# Fitting a minibinder to a Weissella amidase

The surface this binder covers is a patchwork of loops, strands and helices, with aromatic side chains lying among acidic ones. It belongs to a permuted papain-like amidase of the YaeF/Yiix C92 family from Weissella.

Target sequence: MQLQTGDLIFVGVTDTDDFSRRIAASTHRQAAIDYTHIGLVEKTTDTLFVLHASPETGSTREPLATFLNRQTGVADVYRPTISNAPWPAILQNAKAMLGQPYNWSFIKSRPGYYCSEYIMNAFQPAQIFTEAPMTFGPNNSILPGWLDYYADLGLTVPNGEPGTNPNGLANSPHLDYLGHLNDVNAVDAW

Starting minibinder, 88 residues: MFEFPFLSFFAWMLQLGKSIKNSGLDKDKELKELYEELEESFRALLEVLGKDDDDDEEEEEEQEKEFGEAFRKFMKLYREKTEEYRKK

This is the structural model for those sequences.
């Protein structure tokens, strides 16, 4: 598989979690792999880079091999299908957001970026992703752990506010699934 | 307690383990203890939710509370330690 600028690497694990299956049944989630992280590929003349936001790095640009070495599980590649994609503008957006902390609040108006927020913001010129109301418990309730989590941050739980996650981005009709990227070995052949 | 952005909490916990190791935080005894408590409470919650019969709703609420407290304690320390690492 030949990676190119604009490719999205989704990182996740195979769905063997009994809890996830019950939630999927109650929420109509259909993913066979639960994606937990996402990065944007940039190909330069000599190097493949990934632009992404994570807790331990913040928003960063790093070589593909370094990115993959930080991950566990599987890496799947999706390619935007937009025929006239504004890659210079998308990359400019992605690079303007580098060097920021992780957004632990998951509230878009707060400083920093969580992983899918970073990608969606970069792709604003292409308008290929949509947000969904965030939930923090079953039946639109808020589980006690989340109340305390946000109290420790000095914030109100953003229940019902717009947000994203990697699975939601993978559902975009403007992405083609290209295949399973082998772990570090497939990329280290470079 | 499987919600956005924590869709598939188990998958997310596996990624947490890798992030902890990448940050060198796998050597932090306090964080490790809280992670073990979080994992234990998660498994207990799954057992309660895995019952197919007409189970005790009060038991489910109790396990959700215990998981929630473990989650809050772990996440508070994990956020603090991860931000310390990132700023280095």
């Amino acid at each position: 598989m030949q990676l190119q600028t604009g490719d999205l690497i989704f990182v996740g694990v195979t769905d063997t979690d009994d809890f996830s299956r019950r939630i999927a049944a109650s929420t109509h989630r259909q993913a066979a792999i639960d994606y937990t992280h996402i990065g944007l590929v940039e190909k330069t003349t000599d190097t493949l880079f990934v632009l992404h936001a994570s807790p331990e790095t913040g928003s960063t640009r790093e070589p593909l091999a370094t990115f993959l070495n930080r991950q566990t599980g599987v890496a799947d590649v999706y390619r935007p299908t937009i025929s006239n994609a504004p890659w210079p503008a998308i990359l400019q957006n992605a690079k303007a957001m580098l060097g920021q902390p992780y957004n632990w609040s998951f509230i878009k108006s707060r400083p920093g970026y969580y992983c899918s927020e970073y990608i969606m913001n970069a792709f604003q010129p292409a308008q290929i992703f949509t947000e969904a109301p965030m939930t923090f418990g079953p039946n639109n309730s808020i589980l006690p752990g989340w109340l305390d989590y946000y109290a420790d941050l000095g914030l109100t739980v953003p229940n019902g506010e717009p947000g994203t996650n990697p699975n939601g981005l993978a559902n975009s009709p403007h992405l083609d699934y290209l295949g399973h990227l082998n772990d570090v070995n497939a990329v280290d052949a470079w | 307690m499987f919600e956005f952005p924590f869709l598939s909490f188990f998958a997310w916990m596996l990624q947490l383990g890798k992030s902890i190791k990448n940050s060198g935080l796998d050597k932090d005894k306090e964080l490790k203890e809280l992670y073990e408590e979080l994992e234990e409470s998660f498994r207990a919650l799954l057992e309660v939710l895995g019952k197919d019969d007409d189970d005790d709703e009060e038991e489910e609420e109790e396990q959700e509370k215990e998981f929630g407290e473990a989650f809050r304690k772990f996440m508070k320390l994990y956020r603090e330690k991860t931000e310390e690492y990132r700023k280095k």

All structures and outcomes here come from computation, not measurement. Each trial mutates the parent sequence, meaning the best design so far, and mutations always refer to the binder.

## Trial 1: R72Y

Problem: R72, in binder helix 3, rests against target D148 and forms a salt bridge with D152. True or false: R72Y is predicted to outperform the parent sequence.

Solution: True, and R72Y is carried forward. The tyrosine keeps both neighbours, hydrogen-bonds to target D152 and also reaches Y149, while binder K76 and R79 form salt bridges with D152. The ring probably adds buried surface while nearby residues take over the charge pairing.

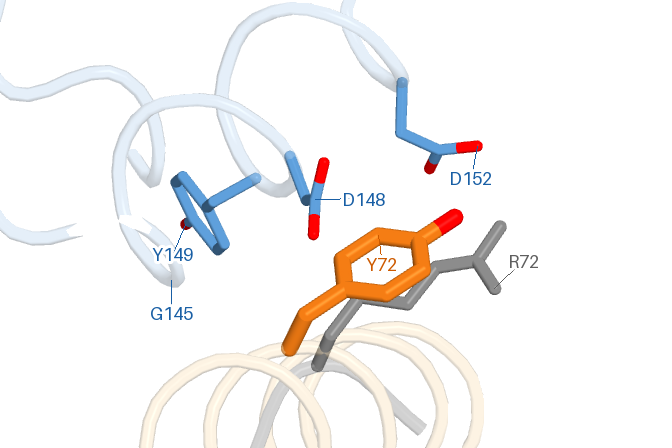
R72Y, with the old side chain gray, the new one orange, and target G145, D148, Y149 and D152 blue. Dashes in these pictures mark polar contacts in a single prediction; the text counts only contacts that most of the models share.

## Trial 2: T82S

Problem: Binder T82, in helix 3, nestles against target P55, E56 and W104. If I introduce T82S, does predicted binding go down?

Solution: Yes, it drops, so T82 stays. Serine retains only target W104, and binder S19 loses its hydrogen bond to target E56. Threonine's methyl group likely helps fill this site.

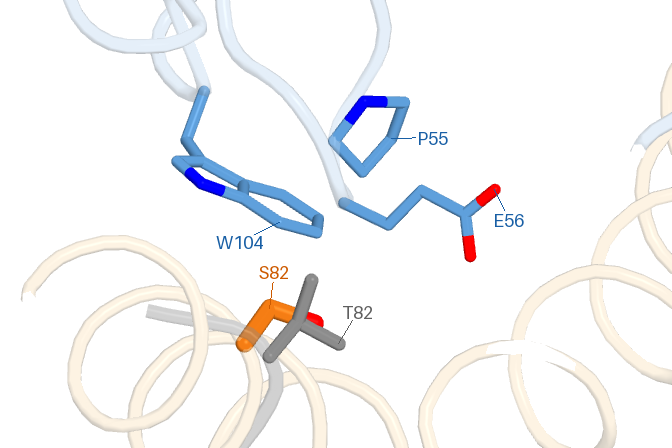
T82S beside target P55, E56 and W104.

## Trial 3: Y78L

Problem: Binder Y78, in helix 3, lies against target W104. Determine whether modelled binding rises after Y78L.

Solution: No, it falls, and Y78 remains. Leucine still meets target W104, but the binder shifts, and its K18 loses target Q71 and T72. The broad ring may set a spacing that leucine cannot maintain.

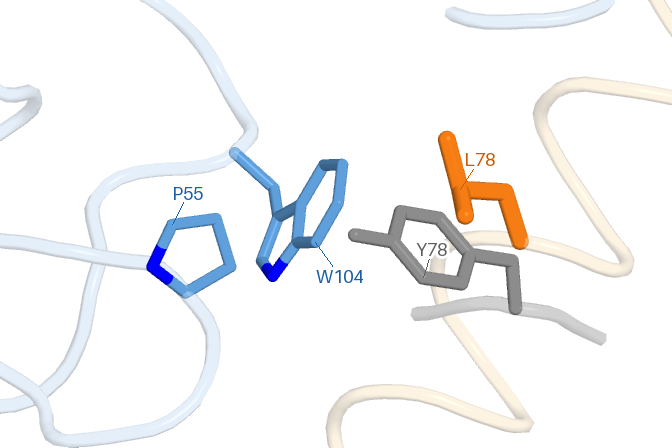
Y78L near target P55 and W104.

## Trial 4: Q15R, E69K and Y85F

Problem: Binder Q15, in helix 1, touches target T36 and hydrogen-bonds to the T72 backbone. In binder helix 3, E69 has no lasting partner and Y85 leans on target E56. What do Q15R, E69K and Y85F do to binding?

Solution: They weaken predicted binding and are dropped. R15 meets target H37 and hydrogen-bonds to Q71, K69 stays unengaged, and F85 only grazes target E56. Looser packing there may contribute, but no single mutation can be blamed.

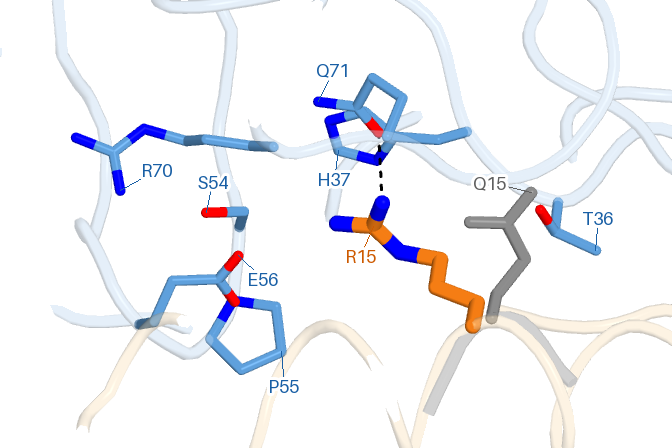
Q15R among target T36, H37, E56 and Q71.

## Trial 5: E3V, L46V and E47D

Problem: Binder L46, in helix 2, touches target F19 and I23, while binder E47 and loop residue E3 lack steady contacts. True or false: E3V, L46V and E47D together would outperform the parent sequence.

Solution: False, the prediction is roughly a tie, so the parent sequence stands. V46 keeps the same partners, V3 reaches target F136, and D47 forms a salt bridge with target R22. Extra contacts need not bring a net gain.

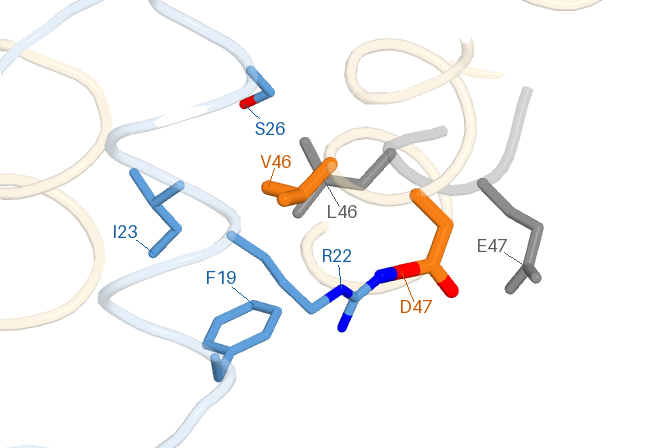
L46V and E47D with target F19, R22, I23 and S26.

## Trial 6: S8G, F42Y and R86P

Problem: Binder loop residue S8 hydrogen-bonds to target D34. Binder F42 in helix 2 touches target F19, and binder R86 in helix 3 lies along target E56, T57 and P101. If I introduce S8G, F42Y and R86P, does binding go down?

Solution: Yes, predicted binding drops sharply, and none is kept. G8 bonds to target D34 through its backbone, but Y42 and P86 lose their partners and the binder moves. Proline lacks arginine's reach and may distort the helix end, though its effect is not isolated.

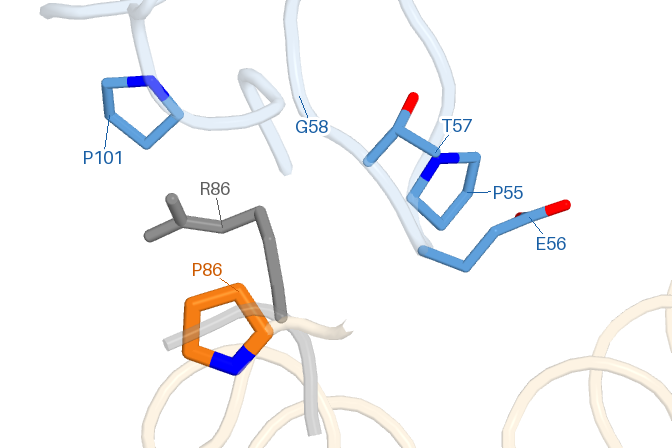
R86P near target E56, T57 and P101.

## Trial 7: L7F, F10K and Q15R

Problem: Binder loop residue L7 brushes target I23 and R29. In binder helix 1, F10 rests on target F19, S20 and I23, while Q15 contacts target T36 and T72. Determine whether binding rises after L7F, F10K and Q15R.

Solution: Yes, predicted binding rises, and all three join the parent sequence. R15 keeps target T36 and forms a salt bridge with E56. F7 only skims target D34, Y35 and N167, as K10 does target D15. The bridge is a plausible cause, but Q15R also features in the weaker trial 4 variant, without that bridge, so its value may depend on context.

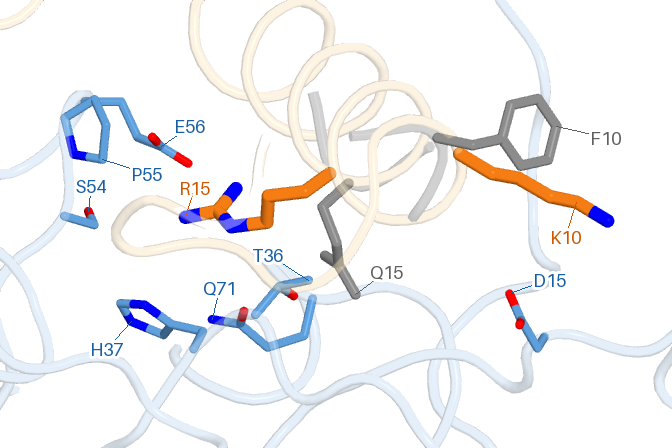
Q15R and F10K with target D15, T36, E56 and Q71.

## Trial 8: W12D

Problem: Binder W12, in helix 1, makes no consistent target contact. What does W12D do to binding?

Solution: Nothing notable; predicted binding holds steady and W12 is retained. The aspartate just grazes target T36. Even this drastic change is tolerated, probably because the position contributes little to the interface.

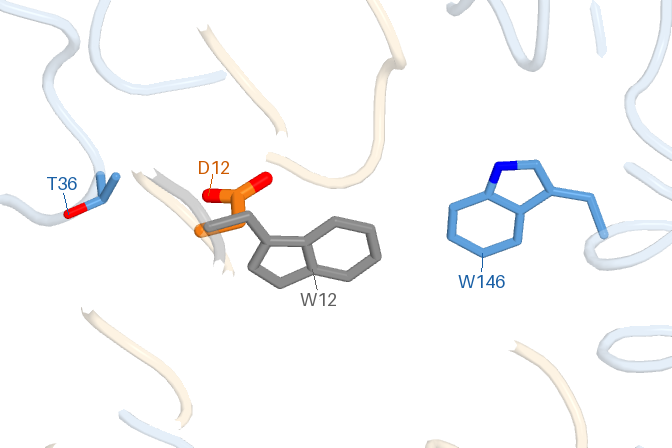
W12D with target T36 and W146.

## Trial 9: G50E

Problem: Binder G50, in helix 2, has no regular partner on the target. True or false: G50E would outperform the parent sequence.

Solution: False, the two are predicted to be about level, and G50 stays. The glutamate finds no partner either, which likely explains the tie.

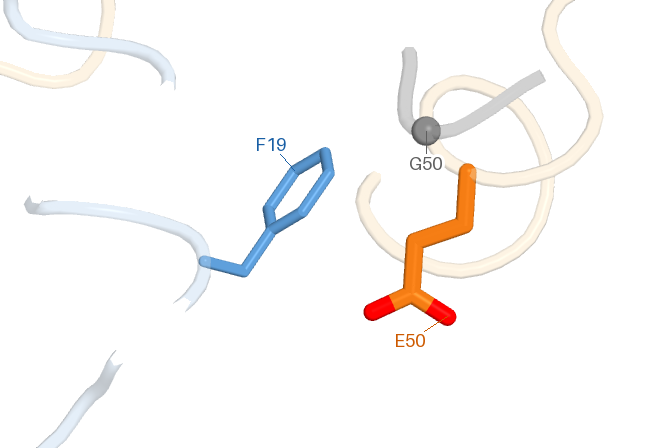
G50E with target F19.

## Trial 10: S19N, G68H and Y72K

Problem: Binder S19, in helix 1, hydrogen-bonds to target E56. In binder helix 3, G68 brushes target P144 and G145, while Y72 covers target D148, Y149 and D152. If I introduce S19N, G68H and Y72K, does binding go down?

Solution: Yes, computed binding falls steeply, and the set is discarded. N19 still bonds to target E56 and H68 settles against target P144 and G145, but K72 scarcely reaches target D148. The binder shifts, and its N22 loses target E56. Losing the tyrosine that helps in trial 1 probably matters, although the other mutations may share the blame.

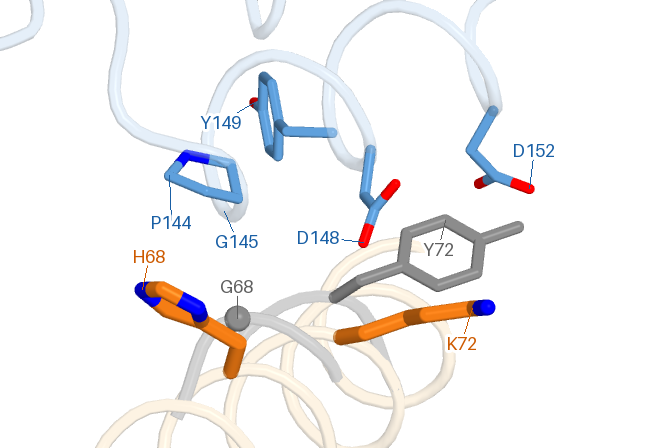
Y72K and G68H beside target P144, G145, D148, Y149 and D152.

## Trial 11: F6P

Problem: F6, in the binder's opening loop, lightly touches target N165. Determine whether modelled binding rises after F6P.

Solution: No, it stays flat, and the parent sequence is unchanged. Proline makes no lasting contact, suggesting that the ring has little to offer here.

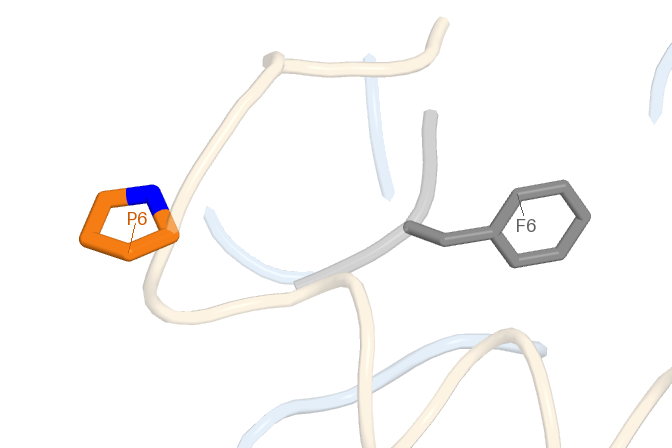
F6P, with the old binder overlaid on the new pose and no target residue near enough to draw.

## Trial 12: R79K

Problem: Binder R79, in helix 3, lies against target W104 and L153 and forms a salt bridge with D152. What does R79K do to binding?

Solution: Predicted binding barely changes, and R79 stays. Lysine keeps only target W104. The lost contacts would suggest a cost, so they do not explain the tie.

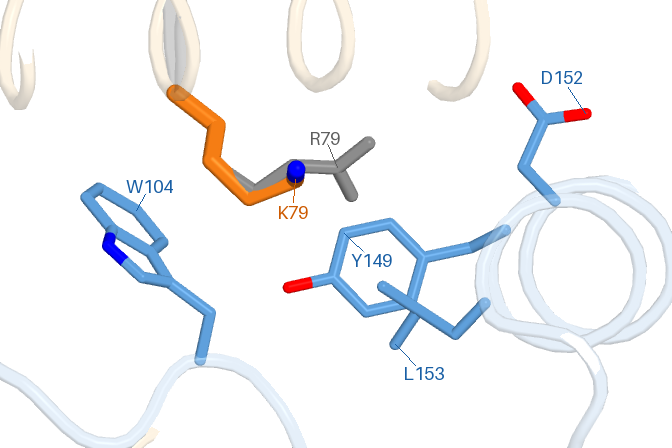
R79K among target W104, Y149, D152 and L153.

## Trial 13: F71L

Problem: Binder F71, in helix 3, sits against target G145 and W146. True or false: F71L would outperform the parent sequence.

Solution: False, they are expected to bind about equally, so F71 remains. Leucine holds target W146, while binder Y72 picks up target G145. A smaller hydrophobic side chain seems sufficient.

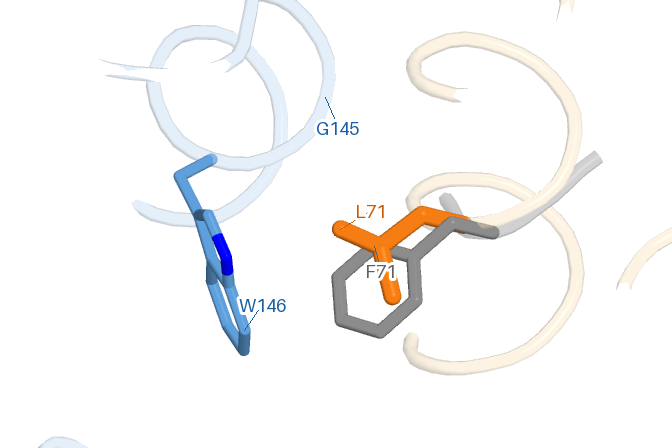
F71L beside target G145 and W146.

## Trial 14: L14M, Y35L and F71L

Problem: Binder L14 in helix 1 touches target V13 and V187, binder Y35 in helix 2 touches target W190, and binder F71 touches target G145 and W146. If I introduce L14M, Y35L and F71L, does binding go down?

Solution: No, predicted binding holds steady, though none is adopted. M14 and L35 keep the same partners, and L71 retains target W146. These sites appear to need hydrophobic character more than an exact shape.

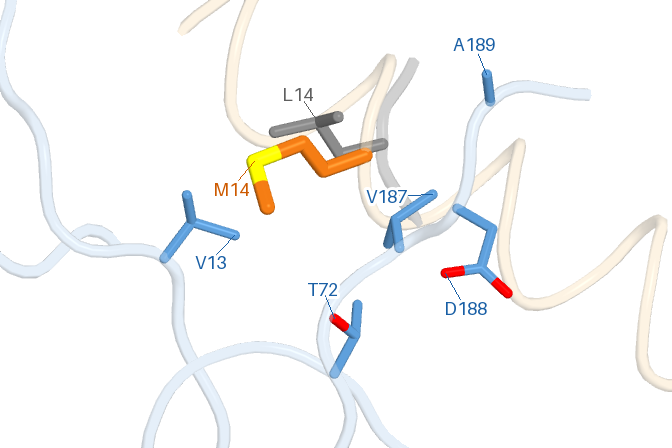
L14M near target V13, T72 and V187.

## Trial 15: T82S

Problem: In the parent sequence from trial 7, T82 still contacts target P55, E56 and W104. Determine whether binding rises after T82S in this background.

Solution: No, predicted binding falls, and T82 is kept. Serine touches target W104 and hydrogen-bonds to the P55 backbone, but loses the packing against P55 and E56. As in trial 2, the missing methyl group is the likely cause.

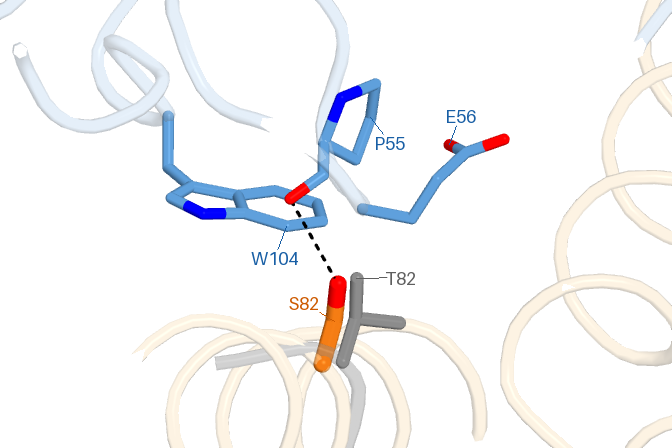
T82S with target P55, E56 and W104.

## The final design and what this target wants

The best design overall comes from trial 7 and carries L7F, F10K, Q15R and R72Y.

Final sequence: MFEFPFFSFKAWMLRLGKSIKNSGLDKDKELKELYEELEESFRALLEVLGKDDDDDEEEEEEQEKEFGEAFYKFMKLYREKTEEYRKK

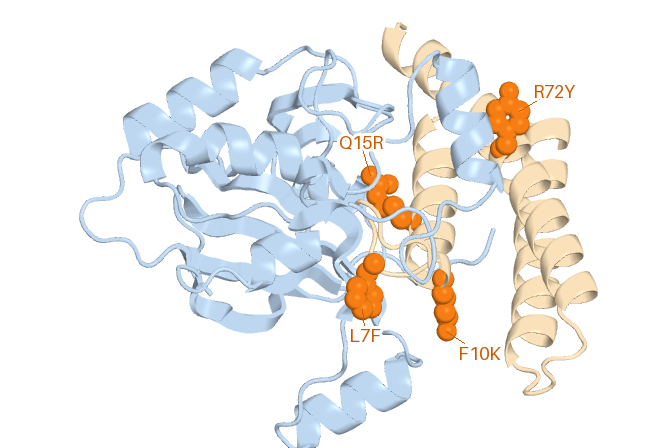
The final complex, with the target pale blue, the binder pale orange, and side chains that differ from the start as orange spheres.

On binder helix 3, the predictions favor tyrosine at 72 against target D148, Y149 and D152, tyrosine at 78 against target W104, and threonine at 82 beside target P55, E56 and W104. Single mutations support each choice. Binder R86 extends this face to target T57 and P101, though its evidence comes from a combined trial.

On helix 1, the favored design surrounds target E56 with binder R15, S19 and N22, a positive charge and two hydrogen-bonding side chains. Binder positions 14, 35 and 71 accept the hydrophobic alternatives tried, while the changes at 6, 12, 50 and 79 make little predicted difference.

The predictions argue against serine at binder position 82 and leucine at 78. They most strongly disfavor the combinations containing R86P or Y72K, both of which strip contacts from helix 3 and shift the binder on the target.